Researcher: The target is a bacterial HigA-family addiction module antidote protein: MDNLKFTPVHPGEILLEDFLEPMGISQEQLAQDIAVSARRIGEVIRGKRPIAADLSLRLSRYFGLSERFWLNLQARYDLEVEKDRLAERLESEVKVRSIGQMAPMPA

The starting binder is a nanobody, numbered sequentially along its chain: QLQLVESGGGLVQAGGSMRLSCAASGSTITEVVGWHRQAPGKQRELVAAILRRVTIYDDSVKGRFTISRDNTKNTVYLQMNSLKVEDTAVYYCARNVGPNLAGGSYWGQGTQVTVSS

The predicted pose of the binder on its target:
């Protein structure tokens, strides 16, 4: 399991603070190196734009990561933000329906 | 500045477990730190890396190895479970610089891990 210690963190913040800053790579150099506009990179880093599949592929290749790395971070962020927005409504408004036997297998 | 010393290697049977330690001195271990390995006749490869908030694993070890950091001991660990003969290598802890996480700098002496069948 990945060891990301939690506060809801946009993948752009991870890109900036975990990758670019410690590695000494500017946003402009990154954009040039992966052939994406500097504006798009800046929007992602400022949390104004999600990391979509095409950007995930480019970033993963650049950093030598699995192709799903950035998409997984984005999905985790989106879920955590939405859970905060929904608060108690998810449990109060949405019924749980059993689809067959979904319980974990006995040890 | 940042100095890293590996320990914890040895001989272990296949299916066994082992924990490697990477003790930092000179500064707090908040930088990108990676565990790498080099088997005889092979290129050095990244096994796992720990960044500020995320961890990275090579596909060959995912689910079996866990990298972690203990800031109170200024130490990075690599817990290796379900070991295979193919995991036999010299393991190095290194500070990563530059964009490719597999490209490390400032290598120590390494610690030998030998997995017997």
């Amino acid at each position: 399991m990945d060891n990301l210690k939690f506060t809801p963190v946009h993948p752009g913040e991870i890109l900036l603070e975990d990758f670019l800053e410690p590695m000494g790579i500017s946003q402009e150099q990154l954009a040039q190196d992966i052939a994406v506009s500097a504006r798009r990179i800046g929007e992602v880093i400022r949390g104004k734009r999600p990391i979509a599949a095409d950007l995930s592929l480019r970033l993963s290749r650049y950093f030598g990561l699995s192709e799903r790395f950035w998409l997984n971070l984005q999905a985790r962020y989106d879920l955590e933000v939405e859970k905060d927005r929904l608060a108690e409504r998810l449990e109060s408004e949405v019924k749980v329906r059993s689809i067959g036997q979904m319980a974990p297998m006995p040890a | 500045q940042l100095q890293l010393v590996e320990s914890g290697g040895g001989l272990v049977q296949a299916g066994g477990s082992m924990r490697l330690s990477c003790a930092a001195s000179g500064s707090t271990i908040t930088e990108v730190v990676g565990w790498h390995r080099q088997a005889p006749g092979k290129q050095r490869e990244l096994v796992a890396a720990i960044l500020r908030r995320v961890t990275i694993y090579d596909d060959s070890v995912k689910g079996r190895f866990t990298i972690s950091r203990d800031n109170t001991k200024n130490t990075v660990y690599l817990q290796m479970n379900s070991l295979k003969v193919e995991d036999t290598a010299v393991y190095y802890c290194a500070r990563n610089v530059g964009p490719n996480l597999a490209g490390g700098s400032y290598w120590g002496q390494g610690t030998q891990v030998t997995v017997s069948s």

Where do they meet?

Modeller: All structures and binding effects here are computed predictions, not measurements. The site is mostly helical, with acidic Glu13, Glu17 and Asp18 beside a hydrophobic surface including Ile14, Phe19, Met23, Tyr62, Phe63, Leu65 and Phe69. The binder's CDR2 meets the acids with Arg52 and Arg53, and the hydrophobic surface with Leu51, Val54 and Ile56. CDR3 adds Pro99 and Leu101.

Researcher: What does R53S+L101G do?

Modeller: It is predicted to weaken binding. Binder Arg53 forms salt bridges with target Glu13, Glu17 and Asp18, while binder Leu101 rests against target Met23. The small replacements probably give up these contacts, but the mutant has no reliable pose to show it.

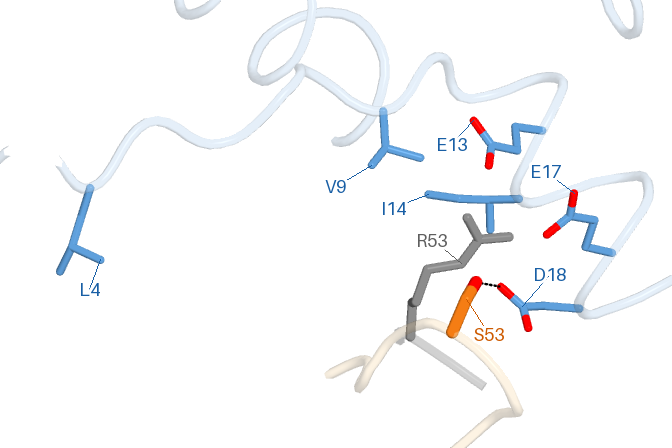
R53S near target Glu13, Glu17 and Asp18, with the old side chain gray, the new one orange and target residues blue. Here and below, any dashes link polar atoms that lie close in one sampled model; the description keeps to bonds found in a majority of the models.

Researcher: And V97T, in CDR3?

Modeller: Predicted affinity is higher, so this becomes the template, the design that subsequent mutants build on. Valine has no lasting target contact, and the similarly sized but polar threonine only grazes target Met23. The benefit may be indirect: binder Val32 gains contact with that methionine, and binder Arg52 gains a salt bridge to target Glu21.

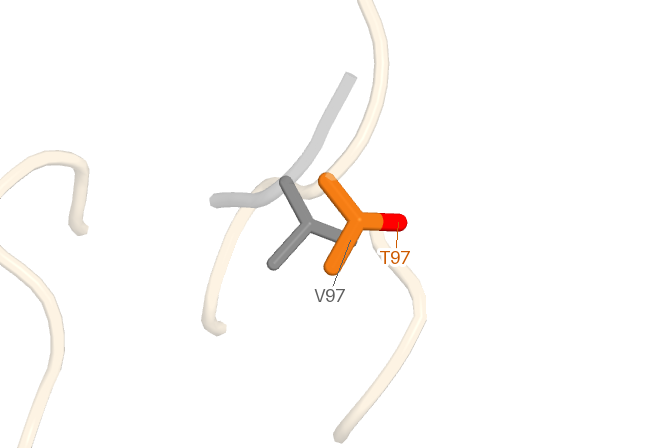
V97T, with no target residue near enough to draw.

Researcher: What about V54Y+P99V+L101K?

Modeller: It is predicted to be very damaging. Binder Val54 sits against target Ile14 and Phe69, binder Pro99 against target Ile25, Tyr62 and Phe63, and binder Leu101 shares a backbone hydrogen bond with that Phe63. The mutant cannot be placed confidently. Tyrosine's bulk, the loss of proline's rigidity or lysine's charge could each disturb this hydrophobic fit.

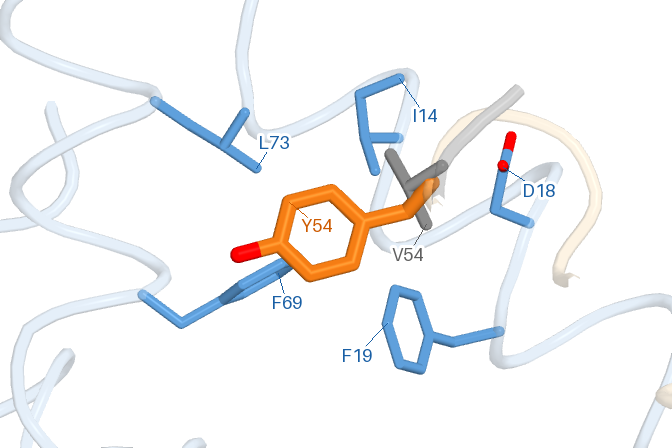
V54Y laid onto the template's pose, near target Ile14, Phe19 and Phe69.

Researcher: How does T30N+N96I fare?

Modeller: It is predicted to strengthen binding, and both replacements join the template. Binder position 30, in CDR1, has no stable target contact before or after. In CDR3, Ile96 loses asparagine's faint contact with target Met23, and binder Val32 also leaves that methionine. The contacts do not explain the gain.

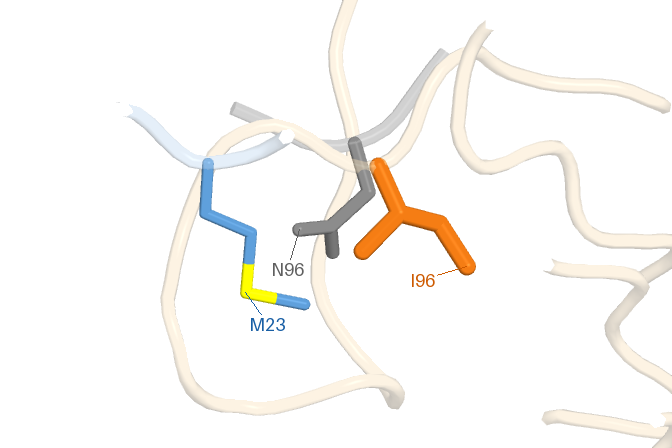
N96I, shown with target Met23.

Researcher: What happens with L51G+R52K?

Modeller: Predicted affinity is much lower. Binder Leu51 lies against target Asp18 and Phe19, whereas glycine hardly reaches Asp18. Lysine forms a salt bridge with target Glu17 but lacks arginine's contacts with target Glu21 and Pro22, and binder Arg53 loses its bridge to target Asp18. Removing leucine may leave a gap and loosen CDR2, though the replacements are not separated here.

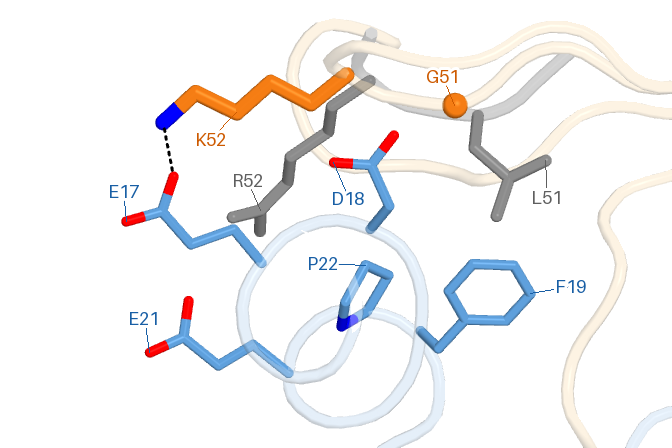
L51G+R52K near target Glu17, Asp18, Phe19 and Glu21.

Researcher: And V32L+L51G?

Modeller: This is predicted to weaken binding greatly. In CDR1, Val32 touches target Pro22, while the longer leucine reaches target Asp18 and Phe19, the surface that binder Leu51 vacates. That apparently fails to compensate, perhaps because binder Arg52 loses its hold on target Glu17 and Glu21.

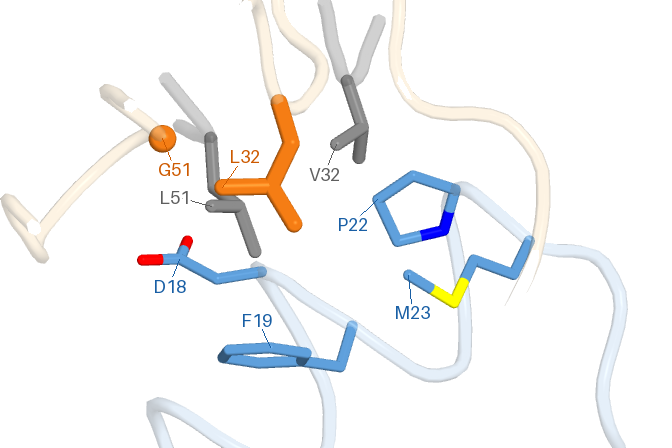
V32L+L51G beside target Asp18, Phe19 and Pro22.

Researcher: What comes of R53N+N100Y?

Modeller: The pair is predicted to be damaging. Binder Asn53 hydrogen-bonds to target Asp18 but, being short and neutral, loses arginine's salt bridges and its packing against target Glu13 and Ile14. In CDR3, Tyr100 settles against target Gly64, which asparagine only skims. The losses plausibly outweigh that addition.

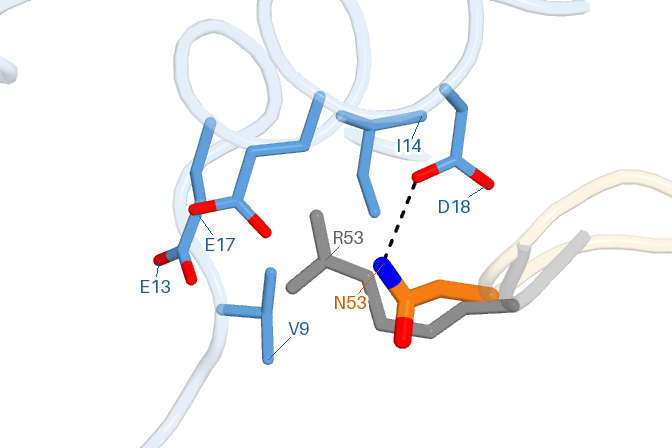
R53N with target Glu13, Ile14, Glu17 and Asp18.

Researcher: How about L51G+R52K+G98S?

Modeller: Predicted affinity falls far below the template's. In CDR3, Ser98 meets target Tyr62 and Phe63, whereas glycine only brushes target Met23, and the pose shifts. Binder Leu51's packing is again gone, as are the salt bridges to target Glu21 and Asp18, and the new contacts do not appear to make up for that.

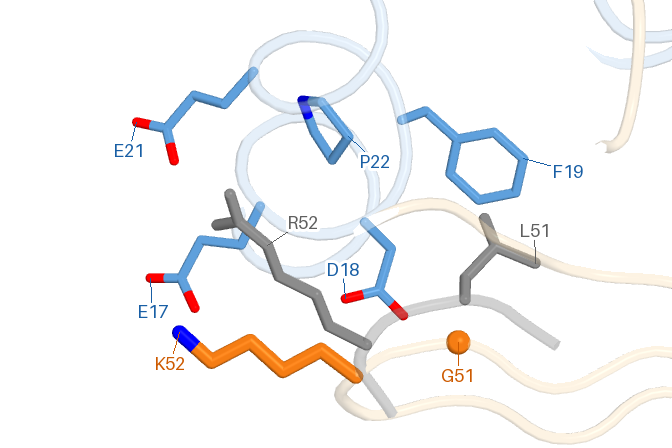
L51G+R52K among target Glu17, Asp18, Phe19 and Pro22.

Researcher: What does V54A+T97V+L101P give?

Modeller: It is predicted to weaken binding sharply. Binder Ala54 loses valine's packing against target Ile14 and Phe69. Binder Pro101, which has no backbone amide hydrogen, touches target Phe63 and Gly64 but loses the hydrogen bond to Phe63. Binder position 97 still just grazes target Met23. The whole pose moves, and the cause cannot be assigned to one replacement.

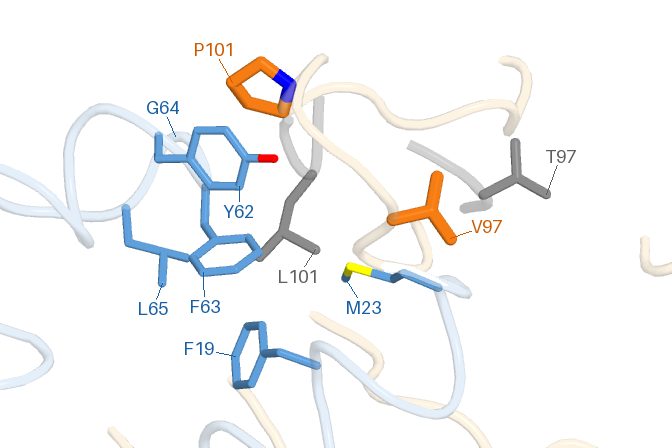
T97V+L101P near target Met23, Phe63, Gly64 and Leu65.

Researcher: And V32L+L51G+R53Y?

Modeller: This is predicted to be advantageous, and all three replacements enter the template. Binder Tyr53 gives up arginine's salt bridges but lies along target Val9, Glu13, Ile14, Glu17 and Asp18, hydrogen-bonding to both glutamates. Binder Leu32 takes over from Leu51 against target Asp18 and Phe19. Since V32L+L51G alone fares badly, tyrosine makes the difference in this background, probably by combining a broad ring for packing with a polar hydroxyl.

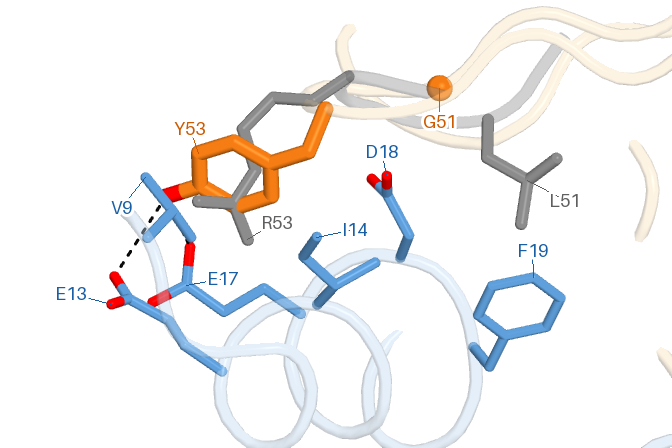
L51G+R53Y with target Val9, Glu13, Ile14, Glu17 and Asp18.

Researcher: What is the effect of G51I+R52K+Y53D?

Modeller: Predicted affinity is far lower, and no dependable pose emerges. Aspartate removes the binder's Tyr53 ring and would bring negative charge to target Glu13, Glu17 and Asp18, so repulsion is plausible. Isoleucine may also crowd the spot where glycine just meets target Asp18.

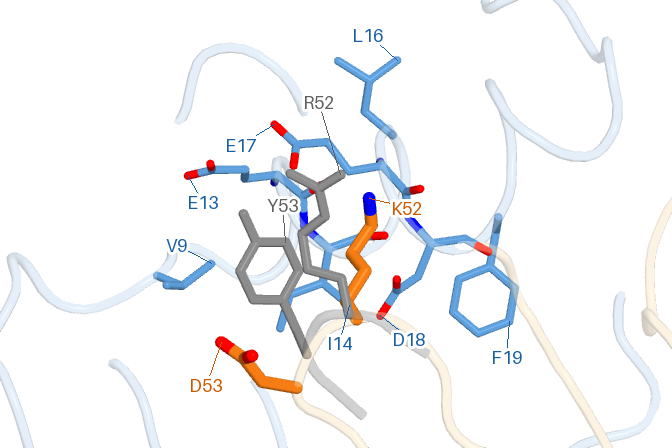
R52K+Y53D laid onto the template's pose, near target Glu13, Glu17 and Asp18.

Researcher: And R52K by itself?

Modeller: It is predicted to be tolerated, with essentially no change, and the template keeps arginine. Either residue forms a salt bridge with target Glu17 and a backbone hydrogen bond to target Asp18. This suggests that the earlier mutants containing R52K suffer mainly from their other replacements.

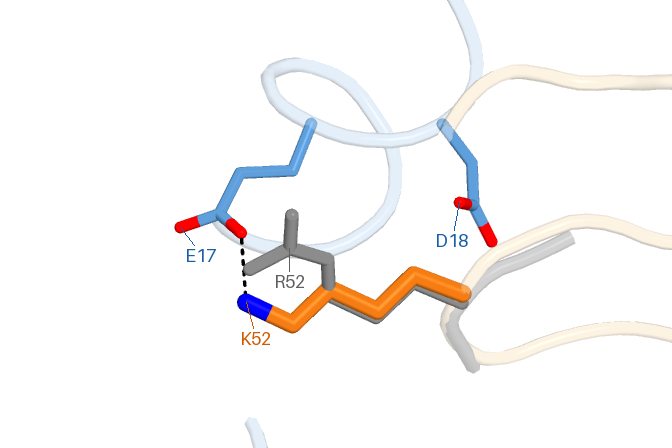
R52K beside target Glu17 and Asp18.

Researcher: What about G51N alone?

Modeller: That is predicted to be severely damaging. Binder Gly51 scarcely contacts target Asp18, and the mutant has no trustworthy pose. Leucine fits here in earlier templates, so the inference is that, with binder Leu32 and Tyr53 present, the loop needs glycine's small size or backbone freedom.

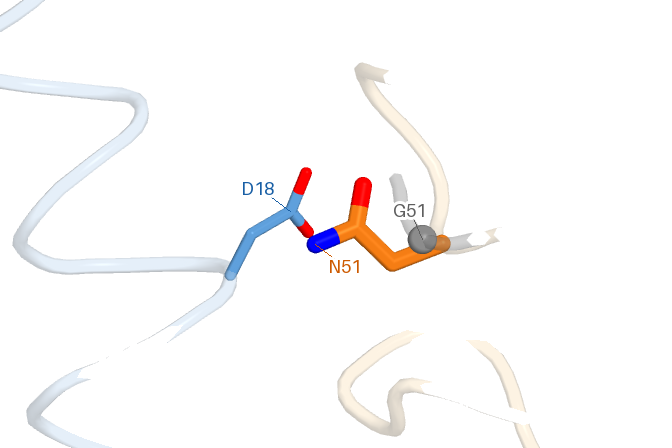
G51N laid onto the template's pose, beside target Asp18.

Researcher: How does E31K+R52K+T97V compare?

Modeller: Predicted affinity is lower. Binder Lys31, in CDR1, keeps glutamate's contact with target Pro22, and binder Lys52 keeps the bridge to target Glu17. Valine, lacking threonine's hydroxyl, lightly touches target Pro22 and Met23. Elsewhere, binder Leu32 leaves target Asp18 and Phe19, and binder Tyr53 loses its hydrogen bond to target Glu17.

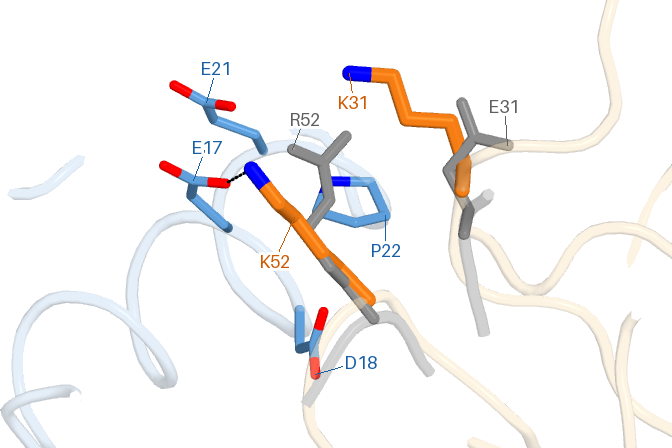
E31K+R52K near target Glu17, Asp18, Glu21 and Pro22.

Researcher: What does G51H+V54L+L101M do?

Modeller: It is predicted to weaken binding greatly, and its pose is uncertain. In the template, binder Val54 nestles among target Ile14, Phe19, Phe69 and Leu73, and binder Leu101 rests on target Leu65. Leucine may overfill valine's place, and histidine may crowd glycine's beside target Asp18, but neither effect is separated from that of methionine.

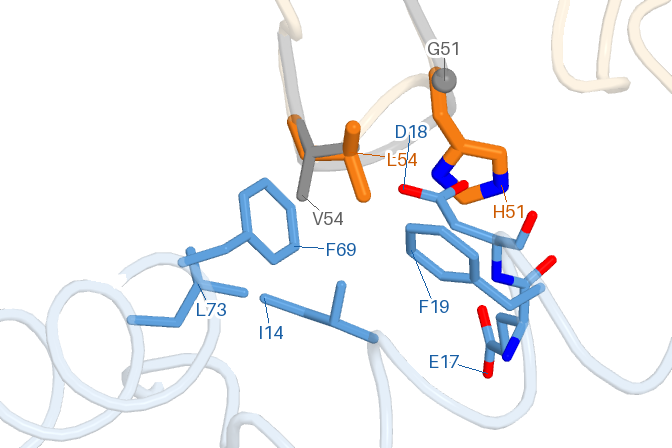
G51H+V54L laid onto the template's pose, near target Ile14, Asp18, Phe19, Phe69 and Leu73.

Researcher: And E31K+R52K?

Modeller: Predicted affinity is about unchanged, and the template stays. The lysines keep the contacts with target Pro22 and Glu17, while binder Leu32 and Tyr53 lose the same ones as in E31K+R52K+T97V. That points to T97V as the liability there, consistent with the earlier gain from V97T, although threonine's faint target contact does not explain the preference.

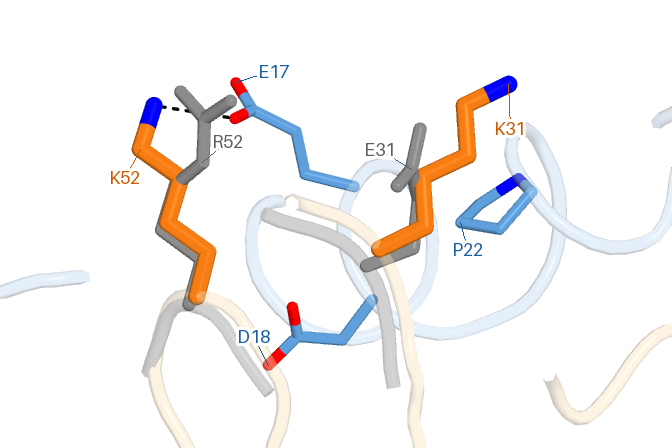
E31K+R52K beside target Glu17, Asp18 and Pro22.

Researcher: Which design is best overall?

Modeller: The template carrying T30N+V32L+L51G+R53Y+N96I+V97T, whose predicted affinity is far higher than the starting binder's and whose interface is modelled confidently: QLQLVESGGGLVQAGGSMRLSCAASGSTINELVGWHRQAPGKQRELVAAIGRYVTIYDDSVKGRFTISRDNTKNTVYLQMNSLKVEDTAVYYCARITGPNLAGGSYWGQGTQVTVSS

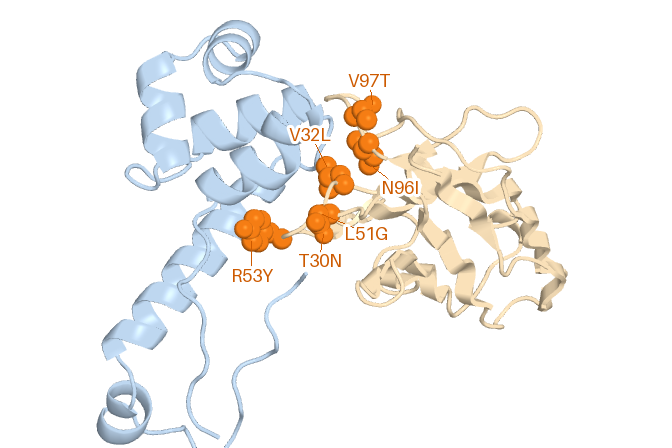
The final complex, with the target pale blue, the binder pale orange and side chains that differ from the start as orange spheres.

Researcher: What does this target want from a binder?

Modeller: The predictions favor a CDR2 that serves both the acids and the hydrophobic surface. Binder position 53 does best with tyrosine along the acidic helix, accompanied by Leu32 against target Phe19 and by Gly51. Position 52 takes either arginine or lysine for target Glu17, and the backbone of positions 52 to 54 hydrogen-bonds to target Asp18. Binder Val54, Ile56, Pro99 and Leu101 supply nonpolar packing, and threonine is preferred to valine at 97.

They disfavor glycine at 51 without Tyr53, and larger residues there once Leu32 and Tyr53 are present. Short or acidic residues at 53, a change of size at 54, and replacing Pro99 or Leu101 also look best avoided, though that evidence comes only from combined replacements.